# Editing a nanobody against a roundworm MSP domain

The target was a major sperm protein (MSP) domain-containing protein from the roundworm family Ascarididae, possibly just one domain of it. The site lay across several β-strands and an adjoining loop, and the binder was a 119-residue nanobody.

Target sequence: MPAAGGVSTHTLSNPSGVRLAFKVKSTNNNEYRLRPVYGFVEATGNSPLEITRSAGPPKNDKLVIQFKEAAADASDAAPLFKEGALLGELTLPLNAA

Starting nanobody: QVQLVESGGGLVQAGGSLRLSCAASGSISSLNVMGWYRQAPGKQRELVAAILTERGPNYADSVKGRFTISRDNAKNTVYLQMNSLKPGDTAVYYCNLRAIGIPPGGDYWGQGTQVTVSS

Predicted structure:
């Protein structure tokens, strides 16, 4: 991510045969905006993720993505993350230079 | 860096069984799909079985009911129990690991293990 700010588009990849729900957060919500924050990624599918950073000093922030299994008929991901165990969680670097 | 090491291949008569193992080592993502692909001479590499969670293995139609995939997450090891083997199962079997997440998610392959089913 550029330190001057900007928008980047990334692809969340689900190579599994299981439909997943996801929730995305950053360690620096003051300088990063994530779109979408909640969503689904179909089995063997991909989902776009847009990350917008405000201009600011270079920092070493992190992106955190939480996952749950999703029923085929689930229409809203956000309630799934209110309670219950996560399937897993990933932490990825957000490096601004 | 992830390394995948397969074992358990060999020559077996039709109707027989083999059990393949694949151990992953290195910097392994905590959320990953492990699986088995196979490639016979002159054919494209094809999915055999993949597993994310113990509830959700998936199989190629040609092996359903005969092959069972399982994994031991503590050892980062995946297994393929192959029963009722047929000559058409003859191929090099490759272990695969793919991370769920934002790229590079990693797409790692083993060197392969030969399975030959005679008669």
């Amino acid at each position: 991510m550029p330190a001057a700010g900007g928008v980047s588009t990334h692809t969340l990849s689900n190579p599994s045969g299981v439909r997943l729900a996801f929730k995305v957060k950053s360690t620096n919500n003051n300088e990063y905006r994530l779109r979408p924050v909640y969503g689904f990624v179909e089995a063997t599918g991909n989902s776009p993720l847009e990350i917008t950073r405000s201009a600011g000093p270079p920092k070493n922030d992190k992106l955190v993505i939480q996952f749950k299994e999703a029923a085929a008929d689930a229409s809203d991901a956000a309630p799934l993350f209110k309670e219950g165990a996560l399937l897993g969680e990933l932490t990825l670097p957000l490096n601004a230079a | 860096q992830v390394q995948l090491v397969e074992s358990g291949g060999g020559l077996v008569q039709a109707g027989g069984s083999l059990r393949l193992s694949c151990a992953a080592s290195g910097s392994i993502s905590s959320l990953n799909v492990m699986g088995w692909y196979r490639q016979a001479p002159g054919k494209q590499r094809e999915l055999v079985a993949a597993i994310l969670t113990e509830r959700g293995p998936n199989y190629a139609d040609s092996v359903k009911g005969r092959f069972t995939i399982s994994r031991d997450n503590a050892k980062n090891t995946v297994y393929l129990q192959m029963n009722s083997l047929k000559p058409g199962d003859t191929a090099v079997y490759y272990c695969n690991l793919r991370a769920i997440g934002i790229p590079p998610g990693g797409d790692y392959w083993g060197q392969g293990t030969q399975v030959t089913v005679s008669s």

All structures and changes in binding described here were computed, not measured. Numbering runs sequentially along each chain rather than by an antibody scheme, and edits were always made in the nanobody.

In the starting model, Leu31 of CDR1 rested against target Phe67 and the strand around target Gly88, while Arg55 of CDR2 formed a salt bridge with target Glu69. In CDR3, Ile100 and Ile102 met mostly nonpolar side chains, and Gly101 made a backbone hydrogen bond with target Ser13. Each round began from the best design so far, the incumbent.

## Round 1: Arg98 to Glu

Arg98 of CDR3 lay against target Pro15. With Glu there, the binder was predicted to bind less tightly, and the starting design stayed. The variant could not be placed reliably, so no contacts explained the cost of this charge reversal.

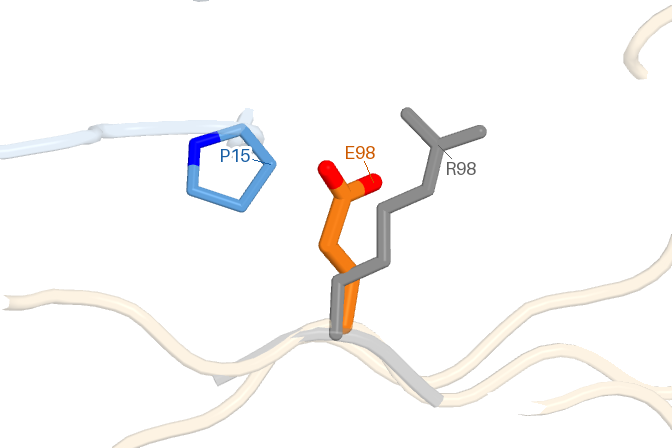
Arg98 to Glu beside target Pro15, with the old side chain gray, the new one orange and target residues blue. The close-ups each come from a single predicted structure, whose polar contacts are dashed; the text counts only contacts that most of the models share.

## Round 2: Ser30 to Asp, Leu31 to Ser, Ile100 to Val

Ser30 grazed the surface, Leu31 covered target Phe67, Leu87, Gly88 and Leu90, and Ile100 touched target Pro15, Leu20 and Phe67. Computed binding was weaker, and the edits were dropped.

Asp30 made no steady contact, Ser31 traded its packing for a hydrogen bond to the backbone of target Glu89, and Val100 fell short of target Leu20. Reduced nonpolar contact was a likely cause, though no single edit could be blamed.

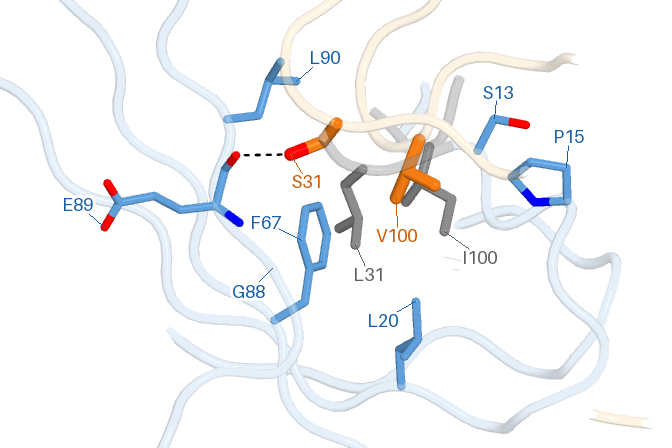
Ile100 to Val and Leu31 to Ser, near target Pro15, Leu20, Phe67 and Glu89.

## Round 3: Gly56 to His, Ala99 to Arg

Gly56 only brushed target Val18, as Ala99 did target Pro15. The predicted verdict was a gain, and both edits entered the incumbent.

His56 packed against target Val18 and Glu69 and hydrogen-bonded to that glutamate, while the binder's Thr53 lost its own bond to it. Arg99 stayed marginal. Histidine, offering both a flat ring and a donor for the carboxylate, seemed the likelier contributor, but was not tested alone.

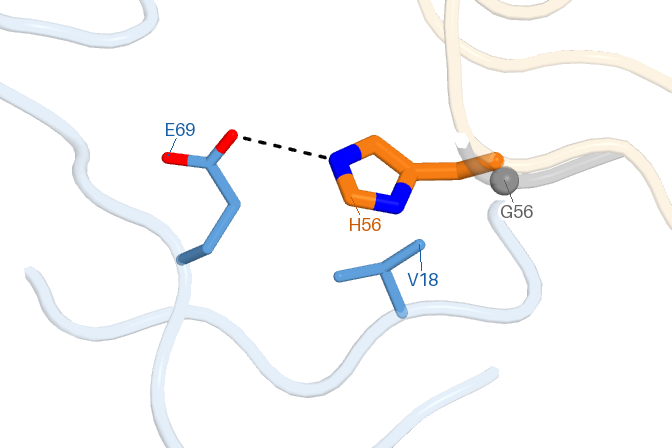
Gly56 to His, with target Val18 and Glu69.

## Round 4: Arg99 to Ile

Arg99 skimmed target Ser13 and Pro15. Predicted affinity after the edit stood about level with that of the incumbent, which kept Arg. Ile99 made the same glancing contacts, suggesting that this side chain mattered little to the interface.

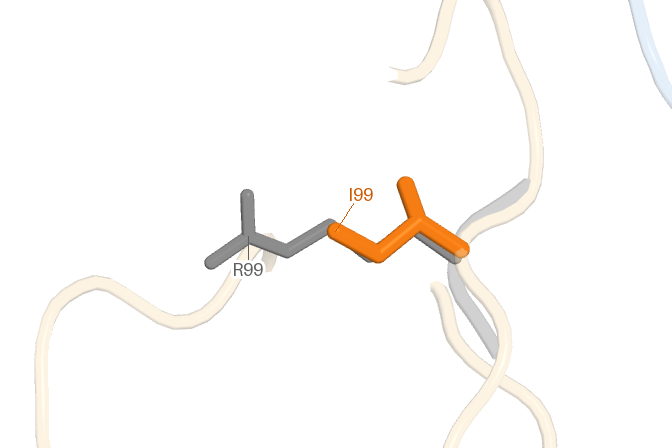
Arg99 to Ile, with no target residue near enough to draw.

## Round 5: Leu31 to Pro

Leu31 now sat against target Phe67, Leu87 and Gly88. With Pro, the modelled binder appeared to hold about as tightly, and Leu stayed. Pro31 gave up target Leu87 but kept the other two partners, so a compact nonpolar ring was apparently enough.

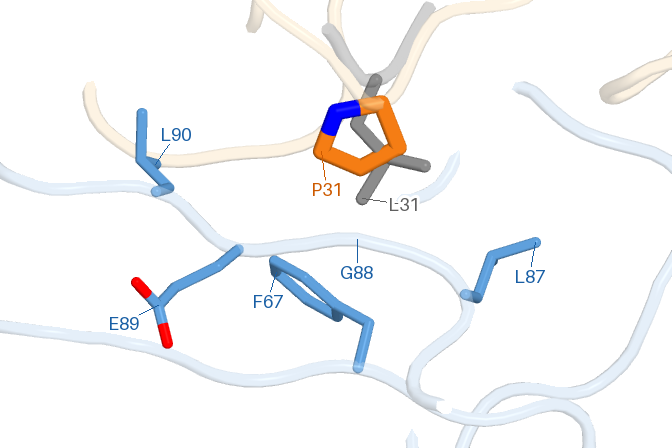
Leu31 to Pro, facing target Phe67 and Leu87 through Leu90.

## Round 6: Gly101 to Phe

Gly101 was paired, backbone to backbone, with target Ser13. Binding was computed to be far weaker, and the edit was rejected. Phe101 touched target Leu12, but the hydrogen bond was gone. Accommodating the ring probably pulled the two main chains out of bonding geometry.

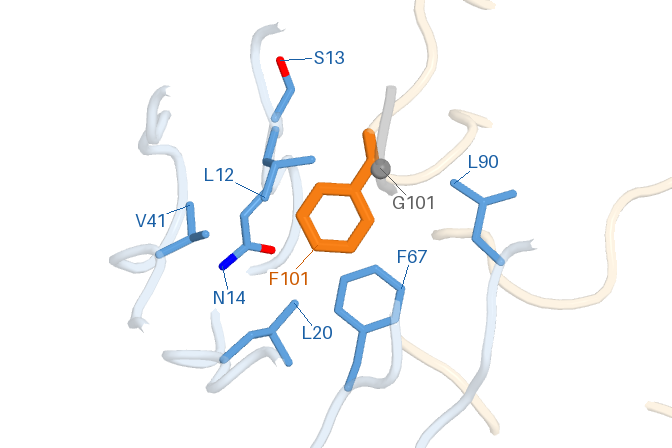
Gly101 to Phe, among target Leu12, Ser13, Leu20 and Phe67.

## Round 7: Arg98 to Tyr, Gly101 to Val

Arg98 leaned on target Pro15, and Gly101 supplied the bond to target Ser13. The prediction was a large loss, leaving the incumbent in place. No trustworthy pose emerged. A β-branched valine might have hindered backbone pairing, but its effect could not be separated from the tyrosine's.

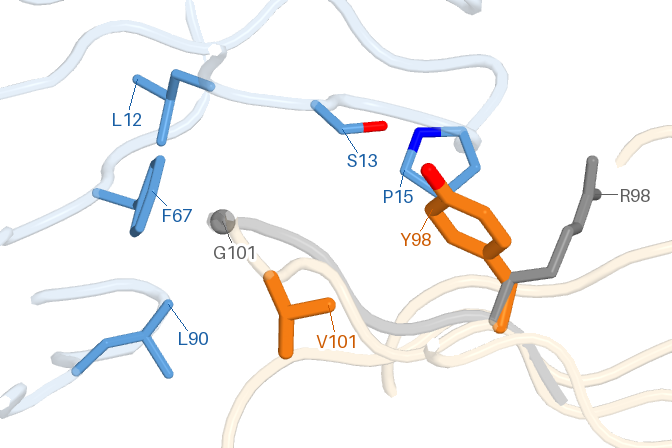
Gly101 to Val and Arg98 to Tyr, laid onto the earlier pose near target Leu12, Ser13 and Pro15.

## Round 8: Leu31 to Val, Val33 to Pro, Gly101 to Phe

Leu31 contacted target Phe67, Leu87 and Gly88, Val33 met target Pro15 and Ser16, and Gly101 bonded to target Ser13. Expected affinity fell far below the incumbent's, and nothing was kept. The binder's placement was uncertain. Phe101 alone had already been very costly, so the result said little about the CDR1 edits.

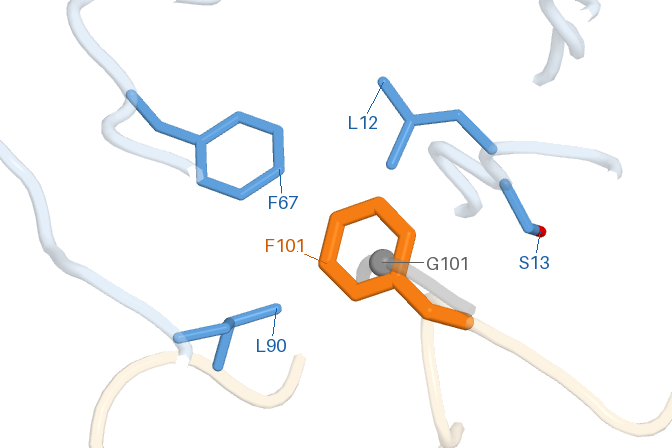
Gly101 to Phe, overlaid on the earlier pose with target Leu12, Ser13, Phe67 and Leu90.

## Round 9: Leu52 to Val, Gly101 to Leu, Ile102 to Val

Leu52 touched target Ser16 and Val18, Gly101 paired with target Ser13, and Ile102 nestled among target His10, Leu12, Ile65 and Leu92. With these edits, the binder was predicted to bind far less tightly, and all were discarded. Again there was no dependable pose. Replacing the glycine was the recurring suspect, although two shortened side chains could have added to the loss.

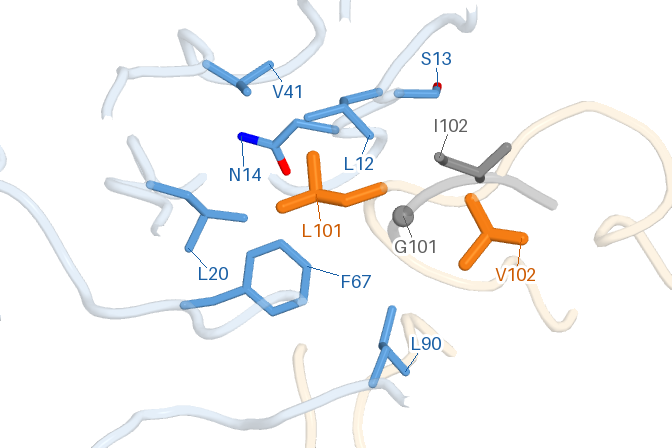
Gly101 to Leu and Ile102 to Val, near target Leu12, Ser13, Leu20 and Phe67.

## Round 10: Val33 to Met, Ile100 to Thr

Val33 lay on target Pro15 and Ser16, and Ile100 spanned target Pro15, Leu20 and Phe67. The computation gave weaker binding, so the incumbent stood. Met33 kept both partners, whereas Thr100 retained only target Phe67. That pointed toward threonine being too small and polar for this hydrophobic patch.

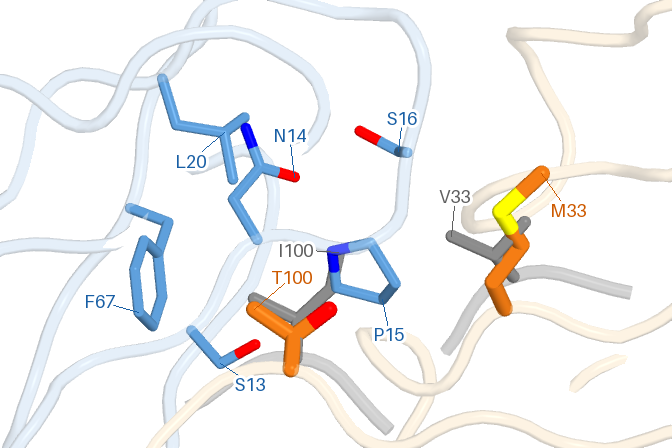
Ile100 to Thr and Val33 to Met, with target Pro15, Ser16, Leu20 and Phe67.

## Round 11: Pro103 to Asp

Pro103 of CDR3 had no lasting contact with the target. This edit was a predicted gain and was carried forward.

Asp103 packed against and hydrogen-bonded to target His10. It also bonded to the backbone of target Thr11 through both its main chain and its side chain. Nearby, Ile102 exchanged target Leu12 for Leu49 and Leu63, and the binder's Pro104 settled on target Ser13. Proline lacks an amide hydrogen, so replacing it plausibly extended the pairing along the target strand, with the carboxylate adding further bonds.

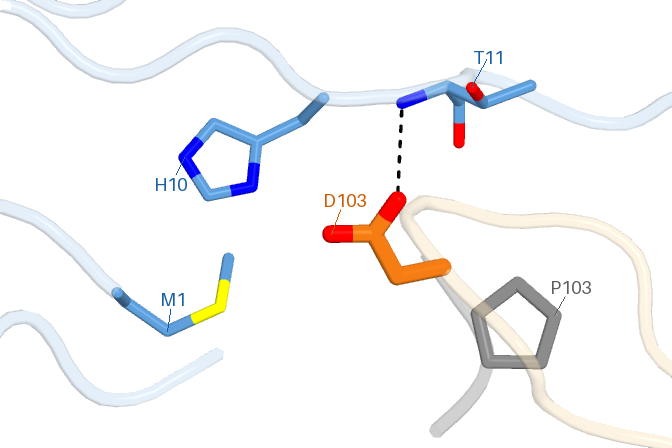
Pro103 to Asp by target His10 and Thr11, with the old binder laid onto the new pose.

## Round 12: Asn58 to Gln, Asp103 to Asn

Asn58 scarcely reached target Gly17, while Asp103 engaged target His10 and Thr11. Modelled affinity remained roughly level with that of the incumbent, which was retained. Gln58 stayed peripheral, and Asn103 kept only the main-chain bond to target Thr11. Backbone pairing therefore seemed more important here than negative charge.

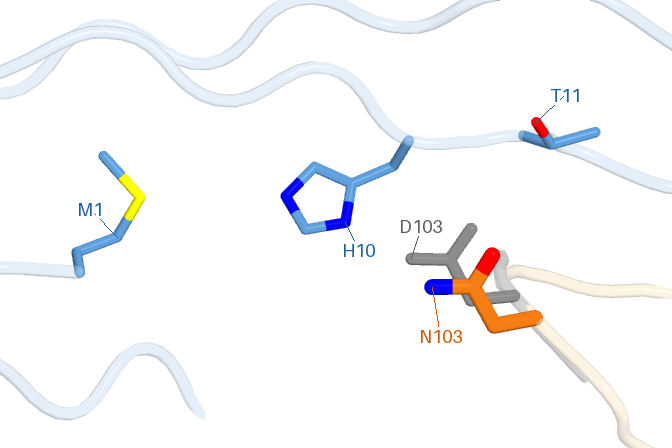
Asp103 to Asn, beside target His10 and Thr11.

## Round 13: Ser30 to Phe, Arg99 to Glu, Gly101 to Arg

Ser30 and Arg99 made only faint contacts, and Gly101 held target Ser13. With all three replaced, the binder was expected to bind less tightly, and the variant was set aside.

Phe30 and Glu99 remained marginal, and Arg101 preserved the backbone bond. However, Ile100 lost target Leu20, and Ile102 lost target Leu49 and Leu63. A side chain at 101 may thus have disturbed its neighbours' packing even with the bond intact.

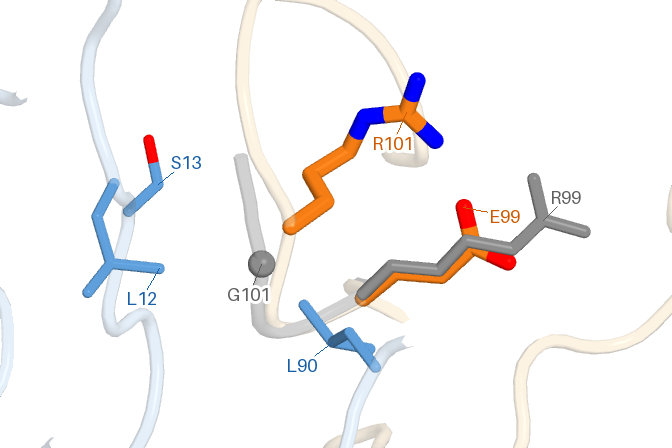
Gly101 to Arg and Arg99 to Glu, near target Leu12, Ser13 and Leu90.

## Round 14: Ser30 to Gly, Arg55 to Gln, Ile100 to Phe

Ser30 sat at the fringe, Arg55 formed the salt bridge to target Glu69, and Ile100 covered target Pro15, Leu20 and Phe67. Computed binding weakened, and the incumbent remained.

Gly30 hardly touched the target, and Gln55 lost the bridge. Phe100 kept its partners and added target Asn14, but Ile102 slipped off target Leu49 and Ile65. The missing charge pair, crowding by the ring, or both could have been responsible.

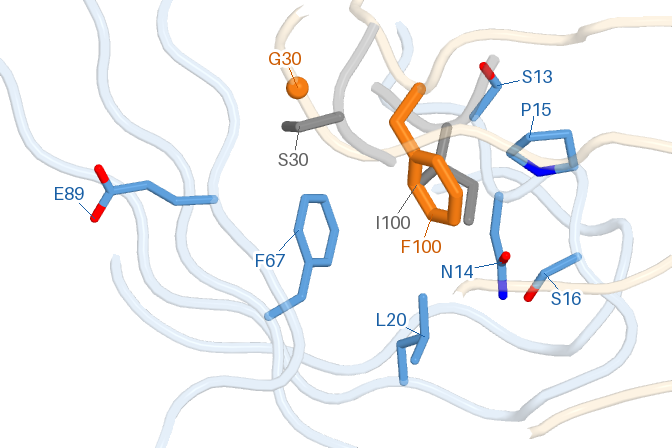
Ile100 to Phe and Ser30 to Gly, with target Asn14, Pro15, Leu20, Phe67 and Glu89.

## Round 15: Leu31 to Ile, Ile100 to Thr

Both original residues touched target Phe67, with Leu31 also on target Leu87 and Gly88, and Ile100 on target Pro15 and Leu20. The modelled result was a large loss, and neither edit survived.

Ile31 lost target Gly88, and Thr100 again held only target Phe67. Further along CDR3, Ile102 shifted partners and Pro104 left target Ser13. This strengthened the case against threonine at 100, though it had not been tried alone.

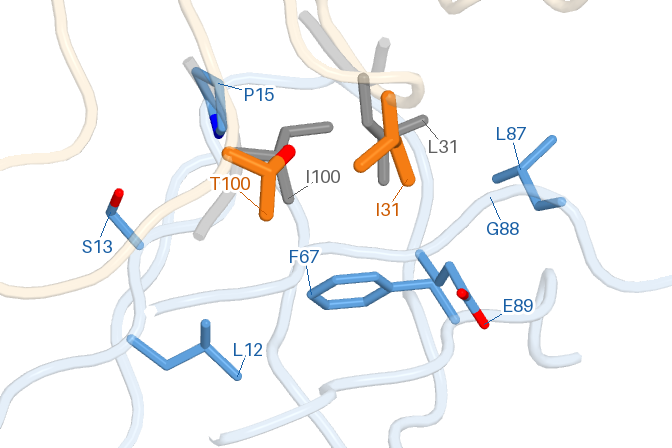
Ile100 to Thr and Leu31 to Ile, around target Pro15, Phe67, Leu87 and Gly88.

## Round 16: Val33 to Pro, Arg98 to Glu, Ile102 to Leu

Val33 touched target Pro15 and Ser16, and Arg98 shared that proline. Ile102 lay among target His10, Leu49, Leu63, Ile65 and Leu92. Predicted affinity rose above the incumbent's, and all three edits were adopted.

Leu102 reached target Leu12 in place of Leu63, Pro33 kept only target Ser16, and Glu98 still met target Pro15. The binder's Ser30 gained a hydrogen bond to the backbone of target Leu87. Leucine's branching may have suited the hydrophobic cluster better, but credit could not be assigned. Glu98 alone had been unfavorable in round 1, and the contacts did not explain the difference.

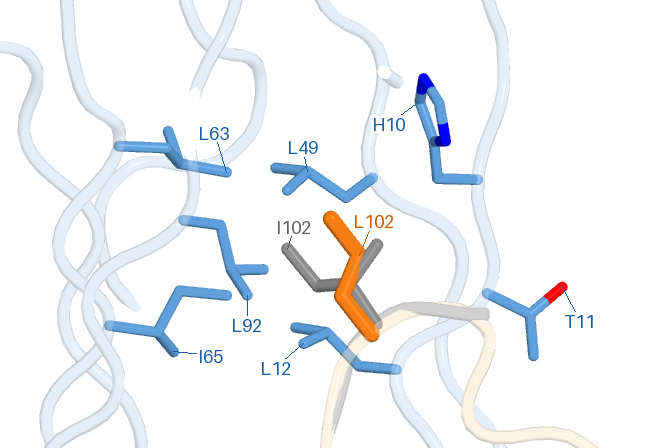
Ile102 to Leu, among target His10, Leu12, Leu49, Leu63, Ile65 and Leu92.

## Round 17: Pro33 to Leu, Ile100 to Leu, Asp103 to Gly

Pro33 rested on target Ser16, Ile100 on target Leu20 and Phe67, and Asp103 bonded to target His10 and Thr11. With these edits, the binder was modelled as binding far less tightly, and they were dropped.

Leu33 added target Pro15, but Leu100 touched only that proline, and Gly103 kept just the main-chain bond. Poorer fit at 100 and a more flexible backbone at 103 were both plausible causes.

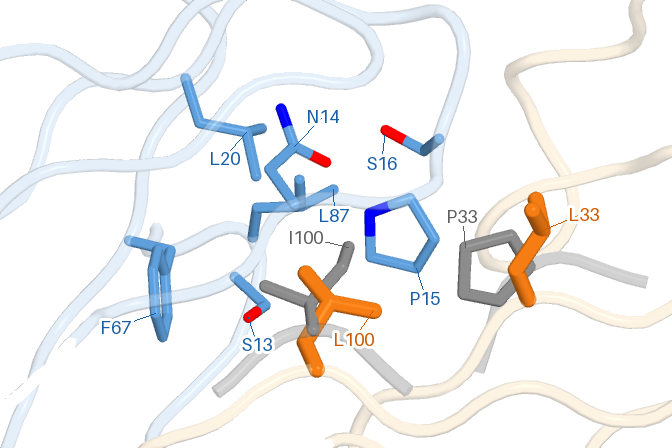
Ile100 to Leu and Pro33 to Leu, near target Pro15, Ser16, Leu20 and Phe67.

## Round 18: Thr53 to Asn, Asn58 to Glu, Asp107 to Ser

Thr53 lightly touched target Glu69 and Leu87, while Asn58 and Asp107 had no steady partners. Computed binding was tighter, and the variant became the incumbent.

Asn53 hydrogen-bonded to target Glu69, joining the binder's Arg55 and His56 around that carboxylate. Glu58 merely grazed target Gly17, and Ser107 made no stable contact. The added donor was the most visible explanation, although the edits were not separated.

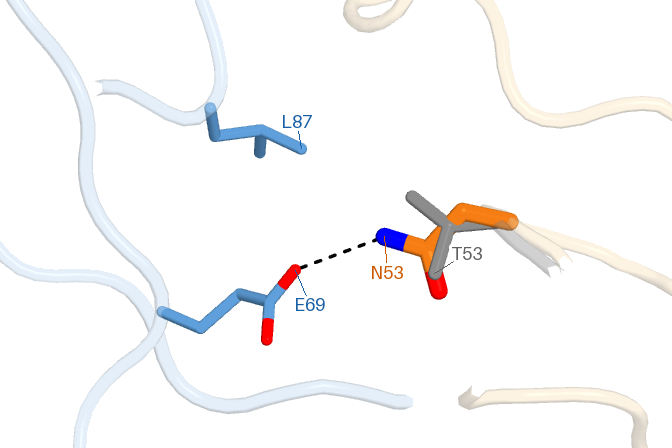
Thr53 to Asn, with target Glu69 and Leu87.

## The final design

The round 18 design was the best overall, with a confidently modelled interface and predicted binding far better than at the start. It combined the edits of rounds 3, 11, 16 and 18.

Final nanobody: QVQLVESGGGLVQAGGSLRLSCAASGSISSLNPMGWYRQAPGKQRELVAAILNERHPEYADSVKGRFTISRDNAKNTVYLQMNSLKPGDTAVYYCNLERIGLDPGGSYWGQGTQVTVSS

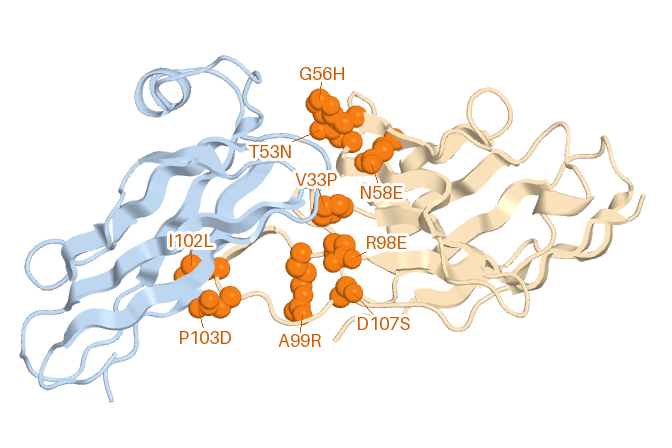
The final complex, with the target pale blue, the binder pale orange and side chains that differ from the start as orange spheres.

## What this target wanted from a binder

The predictions favored a CDR3 that paired with the target's backbone at Ser13 and Thr11, using glycine at binder position 101 and Asp or Asn at 103. On either side of the glycine, they favored Ile100 against target Pro15, Leu20 and Phe67, and Leu or Ile at 102 in the hydrophobic cluster around target Ile65.

In CDR2, the preferred arrangement surrounded target Glu69 with donors and positive charge from Asn53, Arg55 and His56. In CDR1, a nonpolar Leu or Pro at 31 served to cover target Phe67. Binder position 99 was tolerant.

The predictions argued most clearly against replacing Gly101 or leaving proline at 103. Every variant that changed Ile100, made position 31 polar or removed Arg55 also fared worse, though always alongside other edits.